Engineer: The target is an HPr-rel-A system PqqD family protein from Alphaproteobacteria.

Target sequence: MSAPAQSVFSPTVDLSRLGSLAVSRNGFVFDPKSGQSFTVNATGLTTLELLQGGISAREIAMKLAEVYRVPLEIALGGVEGFLRQLARNLP

Starting binder: SAAESARLEPAVDSAFRRFRSGEASYSDVAQEVFAAFETAVENGDEETQRYIFAQLRRARDESKDGEQLERLIRALEGLGSERESDLELN

In silico complex, binder last:
Amino acid sequence: MSAPAQSVFSPTVDLSRLGSLAVSRNGFVFDPKSGQSFTVNATGLTTLELLQGGISAREIAMKLAEVYRVPLEIALGGVEGFLRQLARNLP
Amino acid sequence: SAAESARLEPAVDSAFRRFRSGEASYSDVAQEVFAAFETAVENGDEETQRYIFAQLRRARDESKDGEQLERLIRALEGLGSERESDLELN
Repeated sequence: MSAPAQSVFSPTVDLSRLGSLAVSRNGFVFDPKSGQSFTVNATGLTTLELLQGGISAREIAMKLAEVYRVPLEIALGGVEGFLRQLARNLP
Repeated sequence: SAAESARLEPAVDSAFRRFRSGEASYSDVAQEVFAAFETAVENGDEETQRYIFAQLRRARDESKDGEQLERLIRALEGLGSERESDLELN
């Protein structure tokens, strides 16, 4: 059994797609490929920047859990939810 | 700051020069110009903002990527507007 693709921490978003985004310090994001733009909140911006740097969703959740003093399980759910939202905005 | 503002026009010129020569892709130029425009907005540098738009419009009219550059122009016109976040991590 070899389904390493299921270890992808984003179901429909990969690093090359993220690397093409234009991201402002205020959370405004422009996607040159689709021509669409969207905004992210402060925690979402931190997460997006870490994803662009190649940091895994789990490591991001660990960092967020530490910074915001929440259980890791909660942070993991938050990052997973954010990744689903991100995928919907990056067709 | 004034030092950051003084560097914006050369950076913008470099991005468009590389785009015209084929050394930079549309995506690379979009990211670089977006960053420079954001800095110009933060600094209140309206002259650089107008310069960036002039360069984008020229590139739009001269390039096969005209529709993509038009979309970047429209995105920059919306930059800095306050609104609810579209994506949130709670």

Analyst: All structures and binding effects here are model predictions, with nothing measured.

Engineer: Evaluate leucine in place of the binder's Glu38, with phenylalanine in place of Ala75.

Analyst: It probably falls far below the starting design, which remains the incumbent. No reliable complex emerges. In helix 2, Glu38 hydrogen-bonds to the backbone of target Arg25, which leucine's side chain cannot do. In helix 4, Ala75 lies against target Phe30, where a ring may not fit. Either substitution could be responsible.

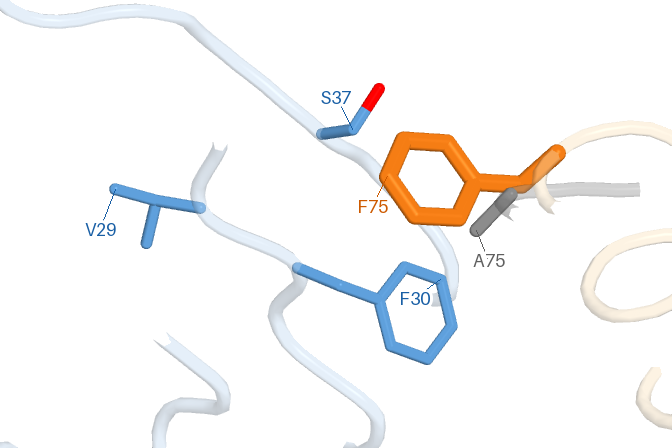
Phenylalanine in place of Ala75 near target Val29, Phe30 and Ser37, with the old side chain gray, the new orange and the target blue. Here and below, any dashes link polar atoms that lie close in one sampled model; the description keeps to bonds found in a majority of the models.

Engineer: Up, down or flat: leucine in place of Tyr26 and glutamate in place of Gln31, both in helix 2?

Analyst: Down, by prediction, so the incumbent stays. Leu26 still meets target Pro32. Glu31 keeps contact with target Ala22 but loses glutamine's hydrogen bonds to the Gly19 and Leu21 backbone. Binder Glu38 also loses its backbone bond to target Arg25, which may contribute.

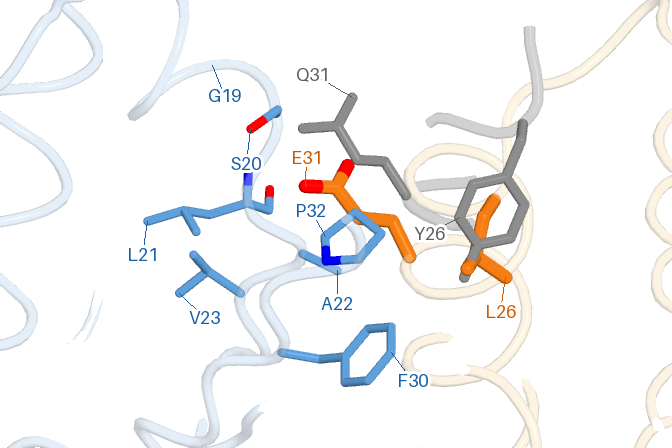
Glutamate in place of Gln31 and leucine in place of Tyr26, with target Gly19, Leu21, Ala22 and Pro32.

Engineer: Does methionine in place of Phe34, with histidine in place of Leu87, reduce binding?

Analyst: Yes, predicted binding falls, and neither is kept. Phe34, in helix 2, covers target Ala22, Val23, Ser24, Phe28 and Phe30; methionine misses Phe30. In the binder's tail, His87 gives up leucine's hydrophobic site around target Phe38, Val40 and Phe82. The binder also shifts, blurring the cause.

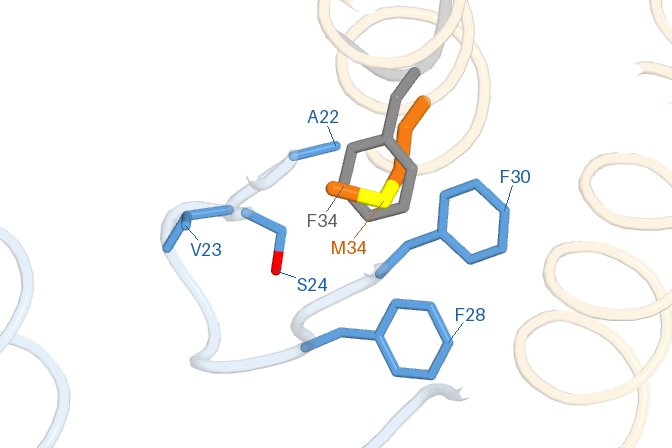
Methionine in place of Phe34, with target Ala22, Phe28 and Phe30.

Engineer: How do arginine in place of Gly78 and lysine in place of Glu82 compare?

Analyst: This variant probably outperforms the incumbent and replaces it. Glycine, in helix 4, hardly reaches target Phe28, whereas arginine rests against that ring and hydrogen-bonds to target Ser37. Lys82, in the following loop, grazes target Asn26, where glutamate had no lasting contact. Binder Glu38 gains a salt bridge to target Arg25. These additions plausibly outweigh some lost tail contacts.

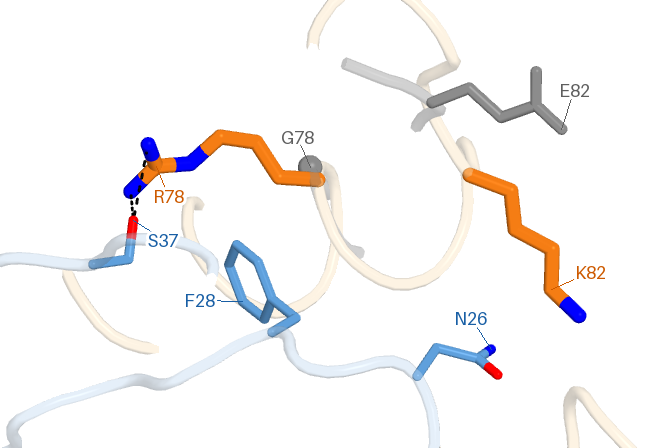
Arginine in place of Gly78 and lysine in place of Glu82, with target Asn26, Phe28 and Ser37.

Engineer: Which way does binding go with leucine in place of Tyr26 and tryptophan in place of Arg78?

Analyst: Sharply down, in the prediction; the incumbent stays. The binder has no credible placement. Rigid tryptophan may not fit where flexible arginine reaches target Phe28 and Ser37, though Leu26, replacing the ring against target Pro32, also appeared in an earlier losing variant.

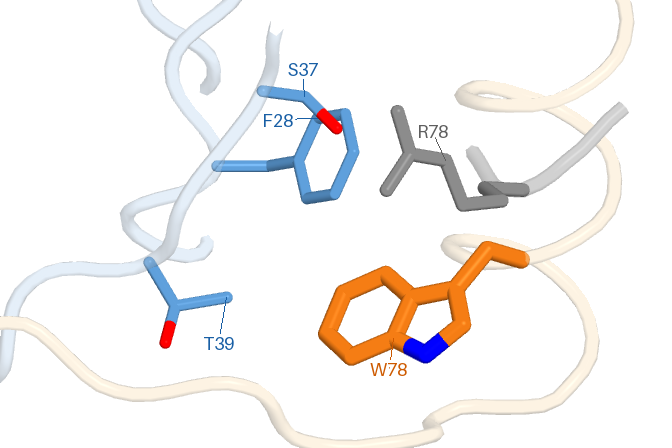
Tryptophan in place of Arg78, with target Phe28, Ser37 and Thr39.

Engineer: Do aspartate in place of Glu38 and tyrosine in place of Glu42 weaken binding?

Analyst: No, predicted binding improves, making this the incumbent. The shorter Asp38 retains the salt bridge and backbone hydrogen bond to target Arg25. Tyr42, further along helix 2, trades a salt bridge for packing against that arginine, and binder Thr39 adds a hydrogen bond to it. Surrounding Arg25 with varied chemistry may explain the gain, despite binder Gln31 losing contacts.

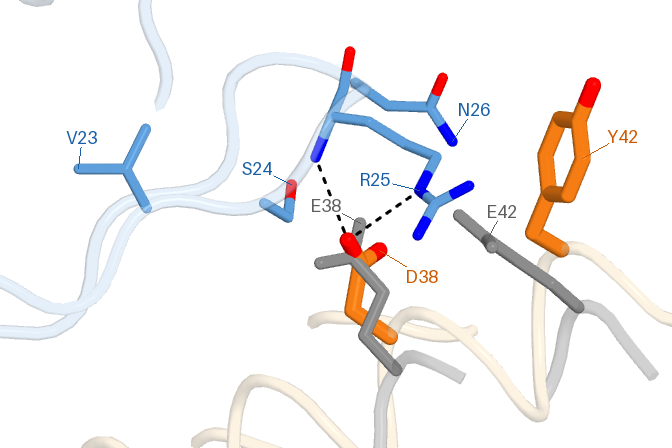
Aspartate in place of Glu38 and tyrosine in place of Glu42, with target Ser24, Arg25 and Asn26.

Engineer: Assess glutamate in place of Ser27 with phenylalanine in place of Leu72.

Analyst: It probably matches the incumbent, and is not kept. In helix 2, serine only brushes target Ser20 and Pro32; glutamate reaches Lys33 without forming a salt bridge. In helix 4, Phe72 meets target Phe30 as leucine does.

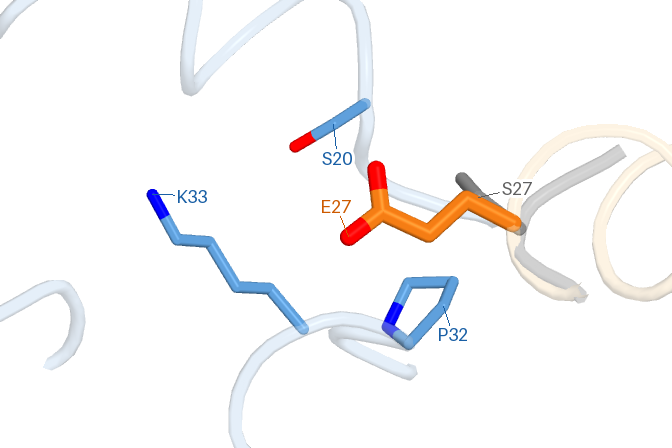
Glutamate in place of Ser27, with target Ser20, Pro32 and Lys33.

Engineer: Up, down or flat for methionine in place of Arg78 and phenylalanine in place of Leu87?

Analyst: Flat, as modelled, so the incumbent stands. Methionine preserves the contact with target Phe28 but drops the hydrogen bonding to Ser37. Phe87 leaves leucine's hydrophobic site and loses its backbone bonds to target Thr39 and Asn41. The contacts don't explain why this costs so little.

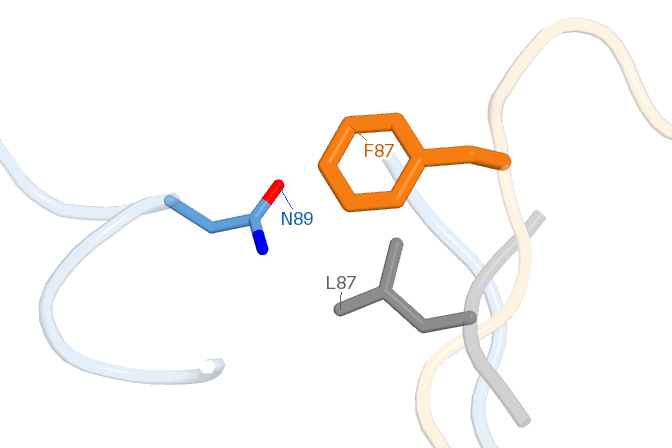
Phenylalanine in place of Leu87 near target Asn89, with the old binder laid onto the new pose.

Engineer: Does tyrosine in place of Phe34, with glutamine in place of Asp38, reduce binding?

Analyst: Yes, greatly, by prediction, and both are dropped. No dependable complex forms. Tyrosine may push a hydroxyl into the largely nonpolar patch around target Phe28 and Phe30, while glutamine lacks the charge that pairs with target Arg25.

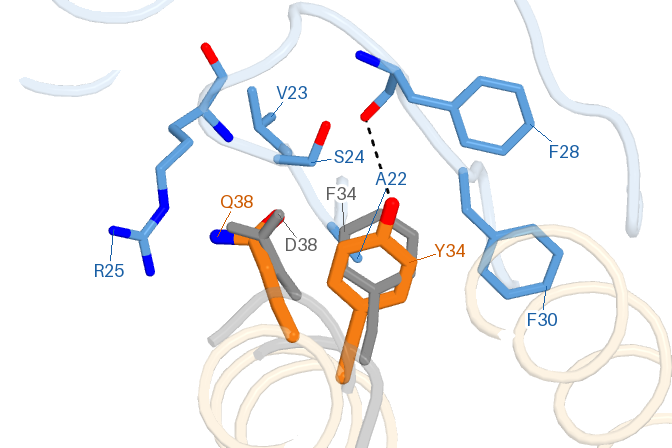
Tyrosine in place of Phe34 and glutamine in place of Asp38, with target Arg25, Phe28 and Phe30.

Engineer: Evaluate glutamate in place of Ser27 together with leucine in place of Gln31.

Analyst: It probably beats the incumbent, and both carry forward. Glu27 now forms a salt bridge with target Lys33. Gln31 had retained only a contact with target Ser20, whereas leucine settles against nonpolar Ala22. Since Glu27 brought no gain alongside Phe72, the improvement may come from Leu31 or from the pairing.

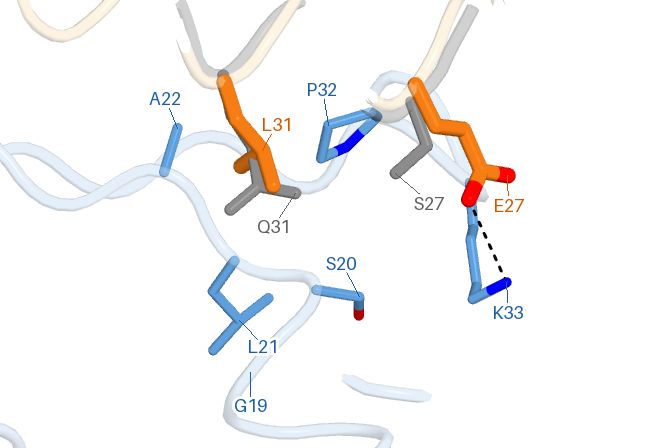
Leucine in place of Gln31 and glutamate in place of Ser27, with target Ser20, Ala22 and Lys33.

Engineer: Which direction for glutamine in place of Arg78 and histidine in place of Ser85?

Analyst: Predicted binding is flat, and the incumbent remains. Gln78 holds target Phe28 without bonding to Ser37. In the tail, His85 loses serine's hydrogen bond to target Asn41, and neighboring contacts loosen. Those polar contacts again seem dispensable.

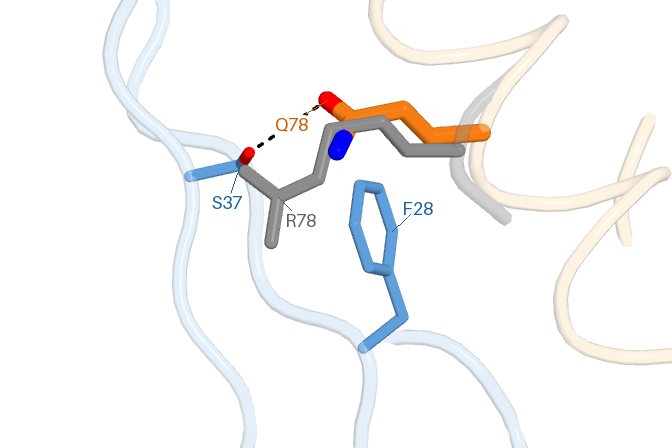
Glutamine in place of Arg78, with target Phe28 and Ser37.

Engineer: Is binding reduced by histidine in place of Leu72 and aspartate in place of Glu84?

Analyst: Yes, the model expects a drop, so neither stays. His72 still touches target Phe30, and Asp84, in the tail, keeps the backbone bond to target Thr39. Histidine may be too polar beside Phe30, where leucine and phenylalanine are tolerated. The salt bridge from binder Glu27 to target Lys33 also disappears.

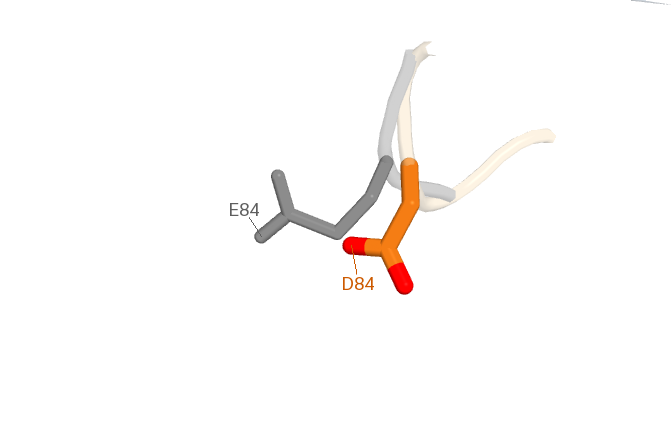
Aspartate in place of Glu84, with no target residue near enough to draw.

Engineer: How do glycine in place of Asp38 and serine in place of Arg78 compare?

Analyst: They probably do far worse than the incumbent, which stays. No convincing binding position remains. Glycine removes the acid facing target Arg25 and can destabilize a helix, while serine is probably too short to cover target Phe28.

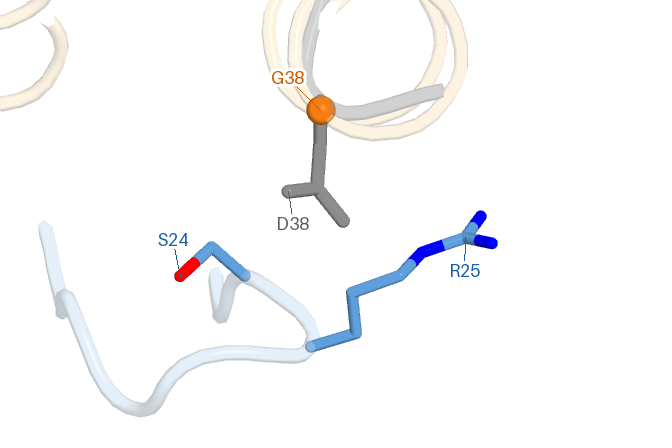
Glycine in place of Asp38 near target Ser24 and Arg25, with the variant laid onto the earlier design's pose.

Engineer: Up, down or flat: leucine in place of both Phe34 and Asp38?

Analyst: Far down, as computed, with no trustworthy complex; the incumbent holds. Leu34 stays hydrophobic but may cover less of the patch from target Ala22 to Phe30. Leu38 can form neither aspartate's salt bridge nor its hydrogen bond with target Arg25.

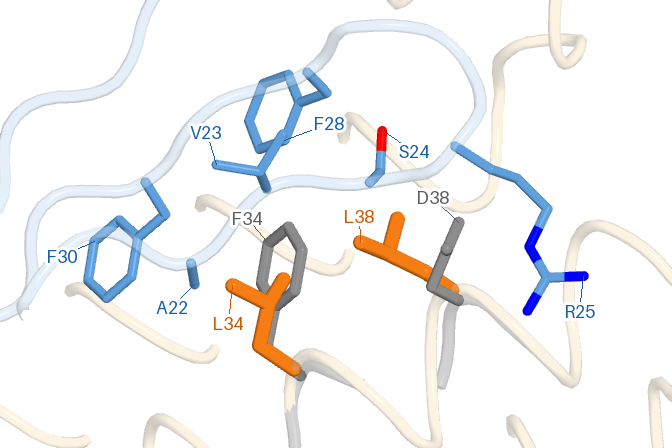
Leucine in place of Phe34 and Asp38, laid onto the earlier design's pose, with target Arg25, Phe28 and Phe30.

Engineer: Does asparagine in place of Asp38, with arginine in place of Glu88, weaken binding?

Analyst: Yes, predicted binding falls steeply, and both are discarded. Asparagine is aspartate's size but neutral, and it keeps target Ser24 while losing Arg25 entirely, suggesting that charge matters. However, Arg88 in the tail also loses glutamate's backbone bond to target Gln85 and scarcely reaches Asn41.

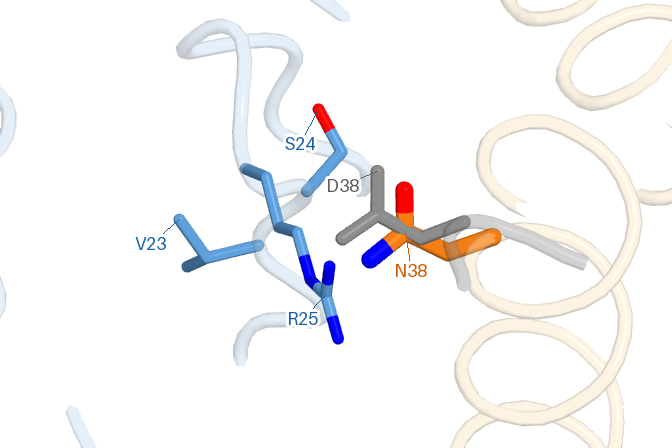
Asparagine in place of Asp38, with target Val23, Ser24 and Arg25.

Engineer: Assess tryptophan in place of Ala75 with leucine in place of Lys82.

Analyst: It probably trails the incumbent by a wide margin and is set aside. The model cannot place it reliably. Ala75 sits against target Phe28 and Phe30, so tryptophan, like phenylalanine earlier, may crowd them. Leucine also cannot reproduce lysine's hydrogen bond to the backbone of target Asn26.

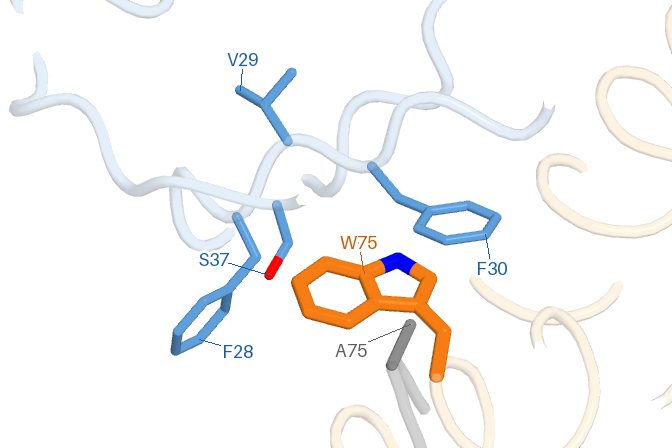
Tryptophan in place of Ala75, with target Phe28, Phe30 and Ser37.

Engineer: Which way for phenylalanine in place of Tyr26 and leucine in place of Asp38?

Analyst: Steeply down, by prediction, leaving the incumbent unchanged. Again no settled complex appears. Phe26 retains a ring that could meet target Pro32, so losing the acid beside target Arg25 is the likelier cause.

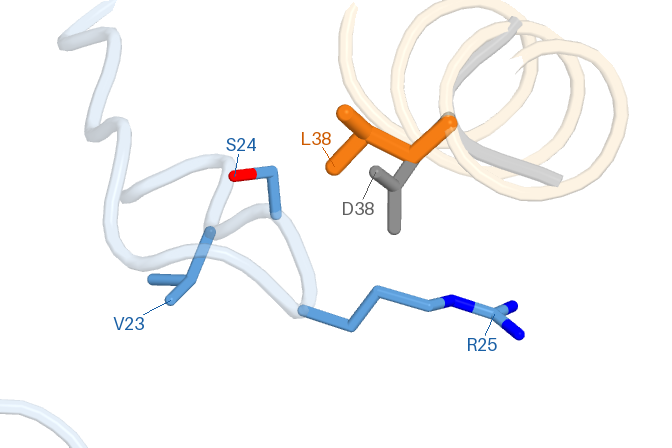
Leucine in place of Asp38 near target Ser24 and Arg25, laid onto the earlier design's pose.

Engineer: Do isoleucine in place of Lys82 and alanine in place of Asp86 reduce binding?

Analyst: No, predicted binding holds, though the incumbent stays. Ile82 exchanges target Asn26 for a nonpolar contact with Phe28. In the tail, Ala86 loses aspartate's contact with target Phe38 and its hydrogen bonds to Thr39. Either the new packing compensates or those bonds contribute little.

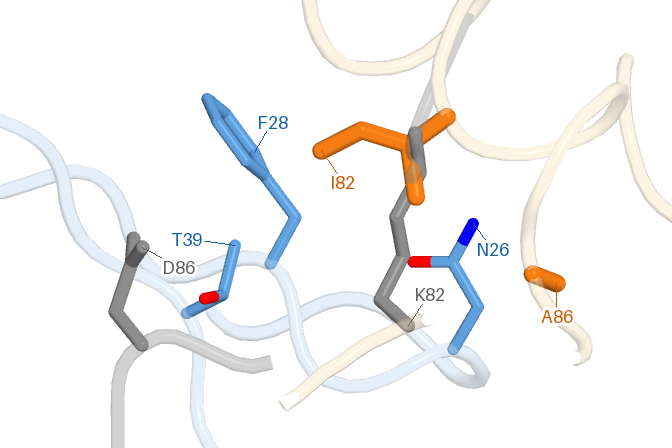
Alanine in place of Asp86 and isoleucine in place of Lys82, with target Asn26, Phe28 and Thr39 and the old binder laid onto the new pose.

Engineer: Evaluate leucine in place of Phe34 with histidine in place of Asp38.

Analyst: It probably underperforms the incumbent badly, and neither is kept. There is no believable complex. Histidine offers target Arg25 no negative charge, and leucine removes the ring beside target Phe28 and Phe30; the effects cannot be separated.

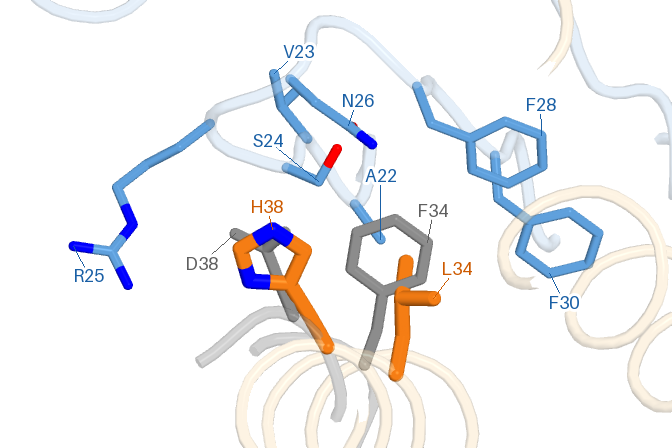
Leucine in place of Phe34 and histidine in place of Asp38, with target Arg25, Phe28 and Phe30.

Engineer: Which design is best overall?

Analyst: The incumbent, carrying Glu27, Leu31, Asp38, Tyr42, Arg78 and Lys82. It is predicted to bind far better than the starting design, with a confidently modelled interface.

Final binder: SAAESARLEPAVDSAFRRFRSGEASYEDVALEVFAAFDTAVYNGDEETQRYIFAQLRRARDESKDGEQLERLIRALERLGSKRESDLELN

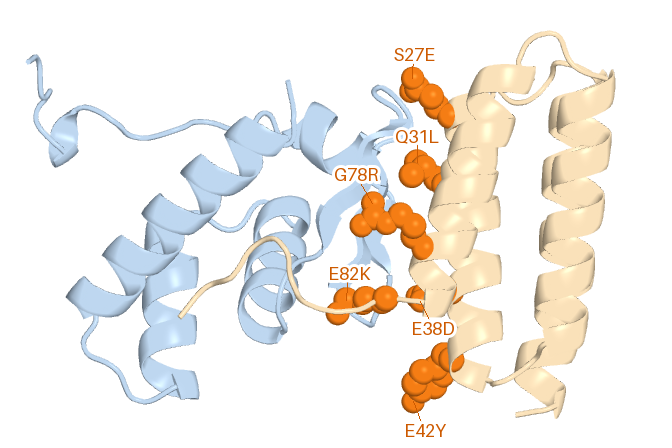
The final complex, with the target pale blue, the binder pale orange and side chains differing from the start as orange spheres.

Engineer: What does this target want from a binder?

Analyst: Substitutions came in pairs, so individual roles are inferred. The predictions most consistently favor an acid at binder position 38, facing target Arg25, supported by Thr39 and Tyr42. Every nonacidic replacement there belongs to a far worse variant.

Around target Phe28 and Phe30, they favor phenylalanine at binder position 34, a small residue at 75, a hydrophobic one at 72 and a long, flexible one at 78, such as arginine, methionine or glutamine. Along helix 2, they favor Tyr26 against target Pro32, Glu27 opposite Lys33 and Leu31 against Ala22. The tail makes extensive contacts, yet several can go at little predicted cost.

Avoid removing the charge at 38, replacing Phe34, placing bulky rings at 75 or 78, or putting histidine at 72.